A binder to this site on Tip elongation aberrant protein 1, from Thelohanellus kitauei, faces a mixed chemical problem. It must cover aromatic and aliphatic side chains on the target's strands while accommodating the charges and exposed backbone of neighbouring loops. The binder here is a nanobody. All structures and binding effects are computed, not measured.

Target sequence: MSETNEYPGLENRLHHSMTSIREFLIIYGGYDNNTGEERNELWSYNTISDVWKRYPTPIGIKDTCLSSSICSVGNIVYLFGGDCFEEDDYRQGNSLVSFNLTNGSWEILYSNTDDYDDNTPPPMCGNLLFYHKQSLYVLGGFHGSVNIDKMYKFCLNTATWSIVAQNGVKPTFDSQIFGTVFKNK

Starting nanobody: QVQLVESGGGLVQAGGSLRLSCAASGFTDEIFAMNWFRRAPGKEREFVAAIDLEGGTIFYTDSVQGRFTISRDHAKNTVSLQMNSLRPEDTAVYYCAALAEEEEEAVLYWGQGTRVTVSA

Here is the predicted structure of the unmutated complex.
Amino acid sequence: MSETNEYPGLENRLHHSMTSIREFLIIYGGYDNNTGEERNELWSYNTISDVWKRYPTPIGIKDTCLSSSICSVGNIVYLFGGDCFEEDDYRQGNSLVSFNLTNGSWEILYSNTDDYDDNTPPPMCGNLLFYHKQSLYVLGGFHGSVNIDKMYKFCLNTATWSIVAQNGVKPTFDSQIFGTVFKNK
Amino acid sequence: QVQLVESGGGLVQAGGSLRLSCAASGFTDEIFAMNWFRRAPGKEREFVAAIDLEGGTIFYTDSVQGRFTISRDHAKNTVSLQMNSLRPEDTAVYYCAALAEEEEEAVLYWGQGTRVTVSA
Repeated sequence: MSETNEYPGLENRLHHSMTSIREFLIIYGGYDNNTGEERNELWSYNTISDVWKRYPTPIGIKDTCLSSSICSVGNIVYLFGGDCFEEDDYRQGNSLVSFNLTNGSWEILYSNTDDYDDNTPPPMCGNLLFYHKQSLYVLGGFHGSVNIDKMYKFCLNTATWSIVAQNGVKPTFDSQIFGTVFKNK
Repeated sequence: QVQLVESGGGLVQAGGSLRLSCAASGFTDEIFAMNWFRRAPGKEREFVAAIDLEGGTIFYTDSVQGRFTISRDHAKNTVSLQMNSLRPEDTAVYYCAALAEEEEEAVLYWGQGTRVTVSA
């Protein structure tokens, strides 16, 4: 018999993001491949009780809901970046938001901006997001069509971005160029 | 002295498989994430895969999803990249990178790289 809680129709959903919190599977965003509709919403699925619950994303919290990066810590879900198509206009974001599964509340940790400096991630999608000791890390991903090779750290206590320092031989130079690059250290 | 050493690169025919390994040594602080990057001839470095050693989250760039598998050795100081169904466009120097703390700051350390060549 068909499940009454089987919507959101994951078999037809593309470019969504997923993480887990204990028995809950968390799904954010994506679009419905059959209708082309972008789904700016978060779902929880209780794998024990077979119950789905929908949490609409409040207006103004996070507009980019495709290929966002996601991670979870305790009952908190963190979401970063992603893209969207609005009236055939492609757009990426660099916002960071949190969702609290305990009470269903959303919080903006860092707003979208086109005025970002070298220490702040550009608008992007398709990166890894993970947590370590009160900080979130952004690895990989794309700004436009360009791969990002920098890594960014967001300190949750200060709400600030920084660049992860790098040591070792940078892989972008050939053997004959090694001496020239290292001379400037 | 901290060190990352990649191994397992080589020449392989399209459709074949290779397994890369990355051994970390000399780290006094905790490594909390391990990554693979690659640089194809004439191109910029691109991210391939990562594993968050604390949370266990694994991520792959789209072009390798379903073909490559990152995994952690039981010893916790070695990370591997199993590369299946290889294509000529996978030809690159593959670099291991480790995120570790150094005096309360996260630092990304790079290995020397291992060459993978996939012939048509």

Numbering is sequential along each chain, not by an antibody scheme. Mutations are always in the binder, and each round starts from the incumbent, the best design so far.

## Round 1: position 107

With threonine in place of Val107, predicted binding is on par with that of the starting design, which stays. The similarly shaped threonine keeps contact with target Ala165 but leaves Asn167, and the pose shifts. A small polar group seems tolerable here.

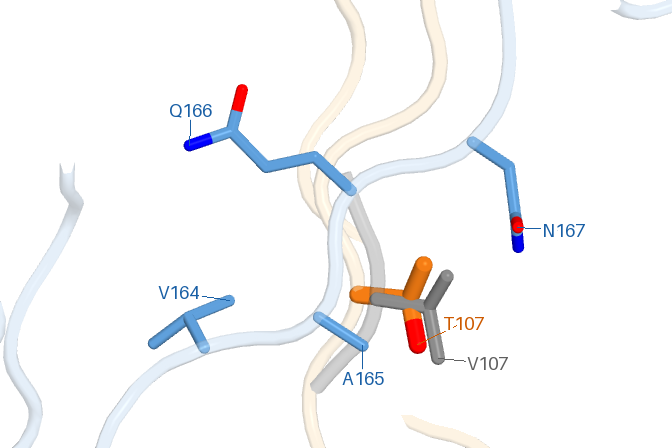
Threonine (orange) in place of Val107 (gray), with target residues Val164 to Asn167 in blue. These views use one predicted model apiece and draw its polar contacts as dashes; some don't hold up in repeat predictions, and the text doesn't count them.

## Round 2: position 109

Given glutamine in place of Tyr109, affinity is expected to fall sharply. The tyrosine rests against target Asn167, whereas the variant cannot be placed reliably on the target. A flexible amide may be a poor substitute for that packing.

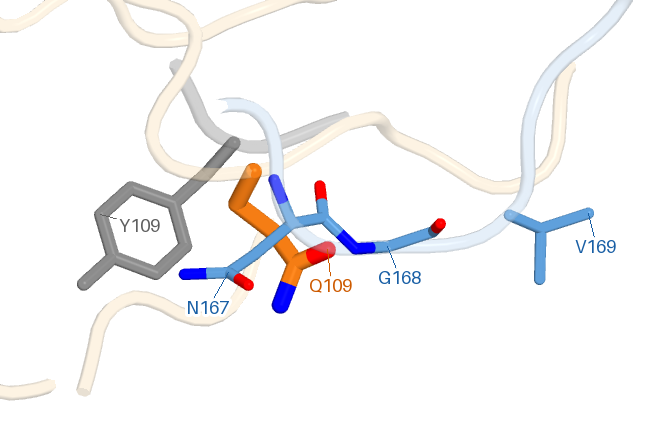
Glutamine in place of Tyr109, overlaid on the earlier pose, near target Asn167, Gly168 and Val169.

## Round 3: positions 107 and 108

Tyrosine in place of Val107, together with valine in place of Leu108, increases predicted affinity, and both are carried forward. Tyr107 touches target Ala165, giving up Asn167. Val108 preserves leucine's packing against target Met151 and Gln166 and its backbone hydrogen bonds with Ala165 and Asn167, and adds Val164. Binder Arg45 also escapes the like charge of target Lys170. This round alone cannot divide the credit.

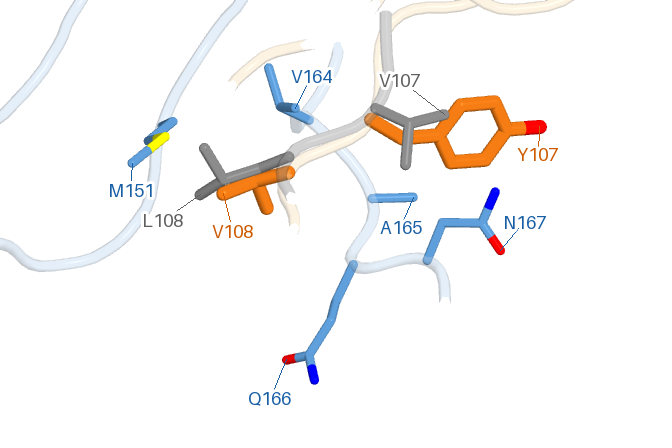
Tyrosine in place of Val107 and valine in place of Leu108, beside target Met151 and Val164 to Asn167.

## Round 4: position 33

The variant with valine in place of Ala33 is modelled as a better binder and becomes the incumbent. Both side chains meet target Phe130 from CDR1. Valine's extra methyl groups probably cover that ring more fully.

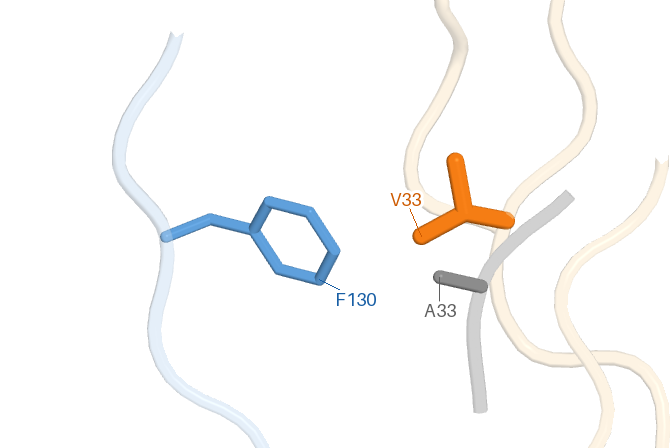
Valine in place of Ala33, beside target Phe130.

## Round 5: position 55

Computed binding is essentially unchanged with serine in place of Gly55, so the incumbent stands. Neither residue holds a lasting contact with the target, which fits the result, although binder Ala106 now reaches target Val164.

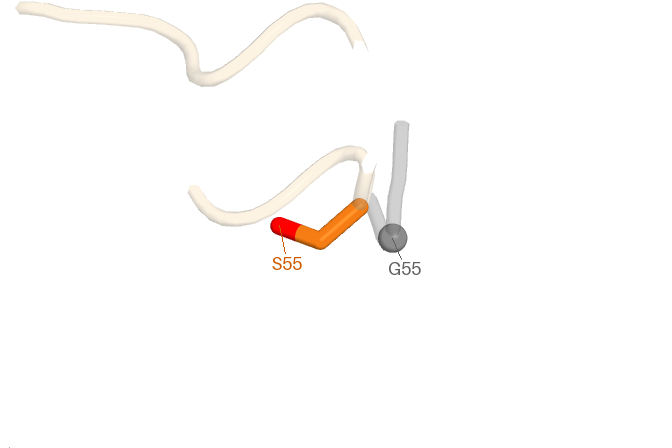
Serine in place of Gly55, with no target residue near enough to draw.

## Round 6: position 29

With phenylalanine in place of Asp29, predicted binding is weaker than the incumbent's. The pose moves, but neither side chain engages the target steadily, so the contacts leave the loss unexplained.

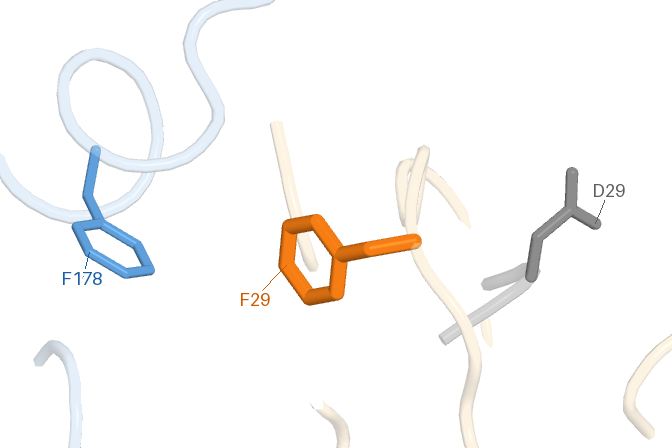
Phenylalanine in place of Asp29, with the old binder overlaid on the new pose, near target Phe178.

## Round 7: position 108

Given leucine in place of Val108, affinity is expected to decrease. This reversal retains the backbone hydrogen bonds but loses target Val164. As the pose shifts, binder Phe32 leaves target Phe130, and binder Phe37 trades target Asp149 and Met151 for Leu139. Valine thus matters in itself, perhaps because its compact, beta-branched shape suits an extended backbone and lets the neighbouring surfaces settle.

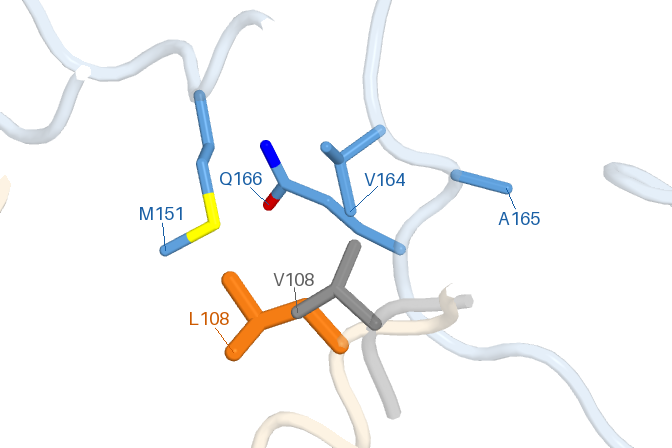
Leucine in place of Val108, beside target Met151, Val164, Ala165 and Gln166.

## Round 8: positions 59, 107 and 109

The variant with asparagine in place of Phe59, phenylalanine in place of Tyr107 and glycine in place of Tyr109 is modelled as a far worse binder. In the incumbent, Phe59 covers target Leu128, and the two tyrosines between them touch target Ala165, Asn167 and Gly168. No dependable pose emerges for the variant. Losing two aromatic rings is a plausible cause, but no single mutation can be blamed.

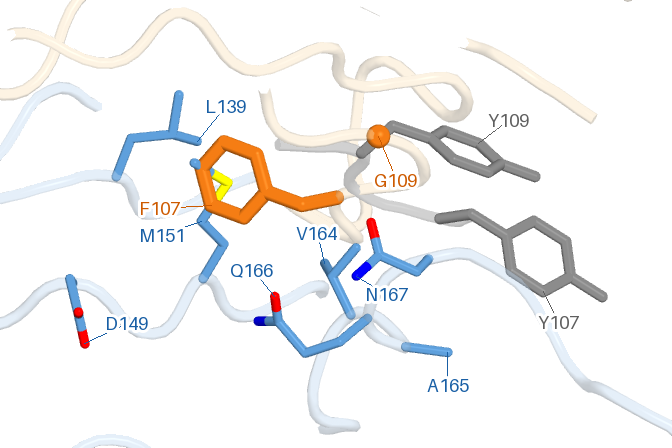
Phenylalanine in place of Tyr107 and glycine in place of Tyr109, overlaid on the earlier pose, near target Met151 and Val164 to Asn167.

## Round 9: positions 107 and 108

With phenylalanine in place of Tyr107 and leucine in place of Val108, computed binding is severely impaired. Phe107 keeps target Ala165 and exchanges Gly168 for Asn167, while the pose shifts and the contact losses of round 7 recur. Since leucine alone costs less, the tyrosine hydroxyl may contribute, though no hydrogen bond to the target accounts for it.

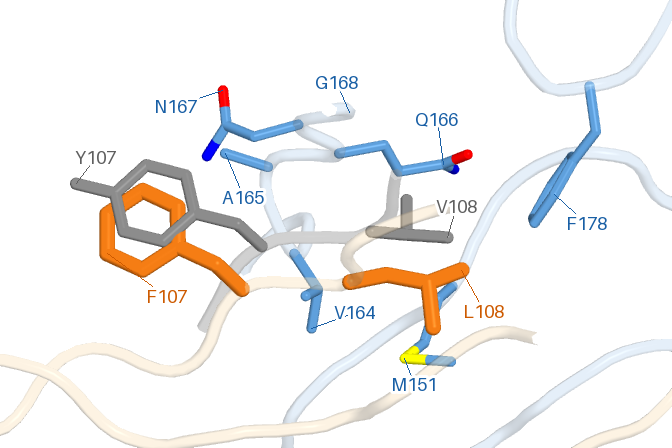
Phenylalanine in place of Tyr107 and leucine in place of Val108, near target Met151 and Val164 to Gly168.

## Round 10: positions 55, 100 and 109

With serine in place of Gly55, serine in place of Ala100 and threonine in place of Tyr109, predicted binding is stronger than the incumbent's. All three are carried forward. Thr109 gives up target Gly168 but still lies against Asn167 and now forms a hydrogen bond with it. Binder Phe47 gains target Leu139 as binder Leu99 releases it. Neither serine contacts the target consistently, and Ser55 alone is neutral in round 5, so threonine is the likeliest contributor, though its effect is not isolated.

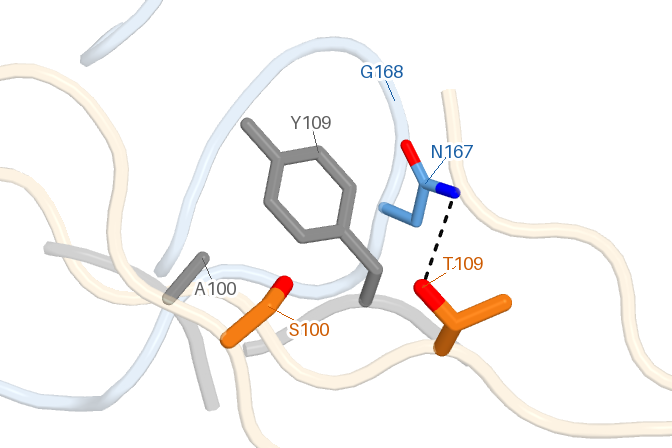
Threonine in place of Tyr109 and serine in place of Ala100, with target Asn167 and Gly168.

## Round 11: position 106

Given leucine in place of Ala106, affinity is expected to drop steeply. Alanine's methyl group sits against target Tyr137, and the leucine variant finds no convincing pose. There may be too little room beside the ring for a longer, branched side chain.

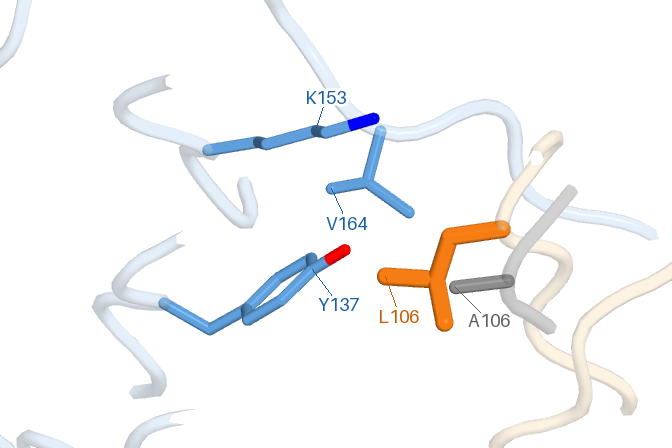
Leucine in place of Ala106, near target Tyr137, Lys153 and Val164.

## Round 12: position 107

Asparagine in place of Tyr107 greatly decreases predicted affinity. Packing against target Ala165 gives way to a hydrogen bond with Asn167. The binder shifts, and its Phe32, Phe37 and Glu44 leave target Phe130, Asp149 and Val146, respectively. The new bond and fresh contacts elsewhere apparently cannot repay the displaced packing.

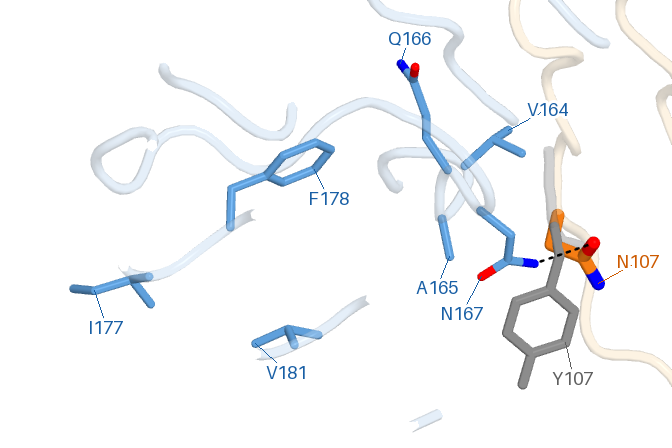
Asparagine in place of Tyr107, with target residues including Val164 to Asn167.

## Round 13: positions 32, 54 and 105

The variant with leucine in place of Phe32, aspartate in place of Glu54 and glutamine in place of Glu105 is modelled as a much poorer binder, with no trustworthy pose. In the incumbent, Phe32 nestles among target Phe130, His132 and Tyr137, while Glu54 only grazes His132 and Glu105 has no steady partner. Loss of the phenyl ring is therefore the leading suspect, although it is not tested alone.

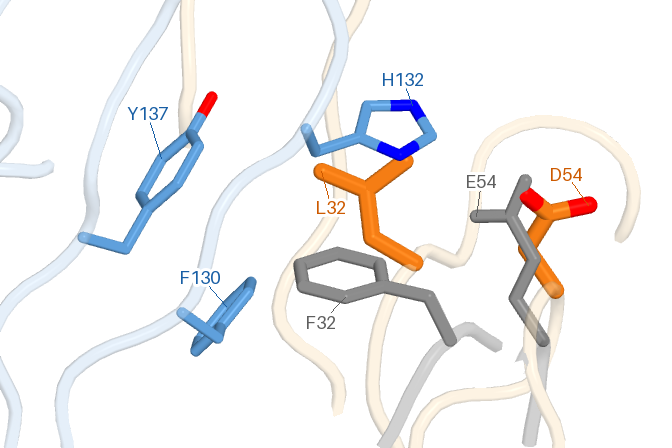
Leucine in place of Phe32 and aspartate in place of Glu54, near target Phe130, His132 and Tyr137.

## Round 14: positions 32, 59 and 109

With tryptophan in place of Phe32, tyrosine in place of Phe59 and histidine in place of Thr109, computed binding is badly impaired. Trp32 meets the same target rings as before, and Tyr59 adds target Phe130 to Leu128. However, His109 touches target Asn167 without threonine's hydrogen bond, and binder Leu99 loses Phe130. Crowding around Phe130 or the missing bond could be responsible. A new salt bridge from binder Glu101 to target Lys153 does not rescue the design.

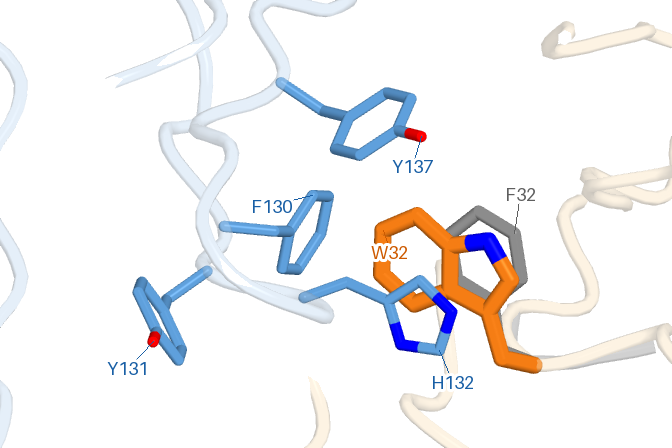
Tryptophan in place of Phe32, near target Phe130, Tyr131, His132 and Tyr137.

## Round 15: position 109

With asparagine in place of Thr109, predicted binding is weaker than the incumbent's. The hydrogen bond to target Asn167 disappears, and Asn109 merely brushes that residue and Gly168. Binder Trp110 also loses target Met151, while the salt bridge of round 14 reappears. Polarity alone seems insufficient here, and threonine's geometry probably matters.

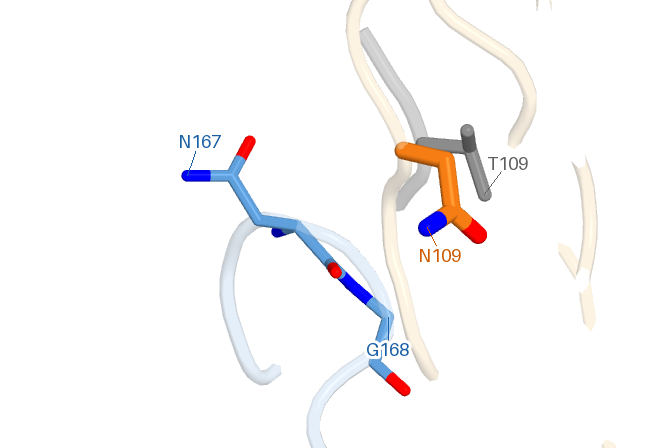
Asparagine in place of Thr109, beside target Asn167 and Gly168.

## Round 16: positions 33, 106 and 108

Given alanine in place of Val33, proline in place of Ala106 and phenylalanine in place of Val108, affinity is expected to fall sharply. Ala33 loses hold of target Phe130, Pro106 touches target Lys153 as well as Tyr137, and Phe108 exchanges target Val164 for Leu139. Binder Phe37 and Arg45 stop packing against target Asp149, and binder Phe47 leaves Leu139. The bulky ring may displace these framework residues, but the three effects are entangled.

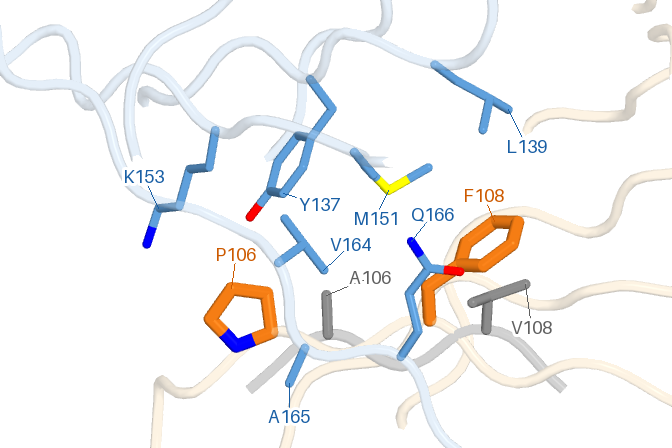
Proline in place of Ala106 and phenylalanine in place of Val108, near target Tyr137, Leu139, Met151 and Lys153.

## Round 17: positions 33 and 108

Alanine in place of Val33, together with phenylalanine in place of Val108, greatly decreases predicted affinity, so proline is not needed for a large loss. Ala33 still touches target Phe130 this time. Phe108 keeps the backbone hydrogen bonds and reaches target Leu139, but abandons Val164 and Gln166. In the shifted pose, binder Phe37 leaves target Asp149 and Met151. This agrees with the separate preferences for valine seen in rounds 4 and 7.

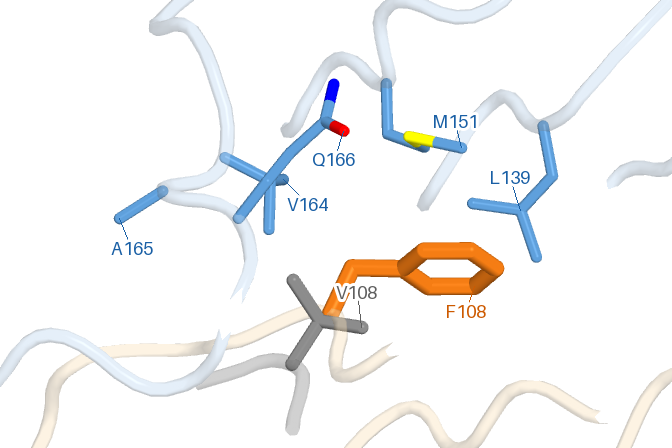
Phenylalanine in place of Val108, near target Leu139, Met151 and Val164 to Gln166.

## What the target asks of a binder

The best design is that of round 10, predicted to bind far better than the start. Its mutations give it Val33, Ser55, Ser100, Tyr107, Val108 and Thr109.

Final sequence: QVQLVESGGGLVQAGGSLRLSCAASGFTDEIFVMNWFRRAPGKEREFVAAIDLESGTIFYTDSVQGRFTISRDHAKNTVSLQMNSLRPEDTAVYYCAALSEEEEEAYVTWGQGTRVTVSA

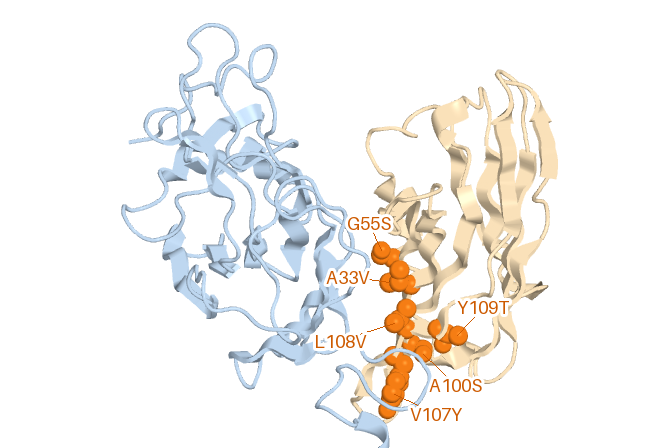
The whole final complex, with the target pale blue, the binder pale orange and side chains that differ from the start as orange spheres.

The predictions favor a CDR3 that pairs its backbone with target Ala165 and Asn167 through position 108, where a compact valine fits against target Met151, Val164 and Gln166. Around it, they favor a small alanine at 106, tyrosine at 107, and a threonine at 109 that can hydrogen-bond to target Asn167.

On the target's aromatic patch, the favored arrangement sets binder Phe32 against Phe130, His132 and Tyr137, with binder Val33 and Leu99 adding hydrophobic cover on Phe130. The framework also takes part, though it is never mutated: binder Phe37 and Trp110 lie against target Met151, and binder Arg45 forms a salt bridge with target Asp149.

The predictions disfavor extra bulk at 106 or 108, asparagine at 107, amide side chains at 109, phenylalanine at 29 and, on the weaker evidence of combined mutations, replacing Phe32. Overall, they favor preserving the fit across both patches over adding a polar contact at its expense.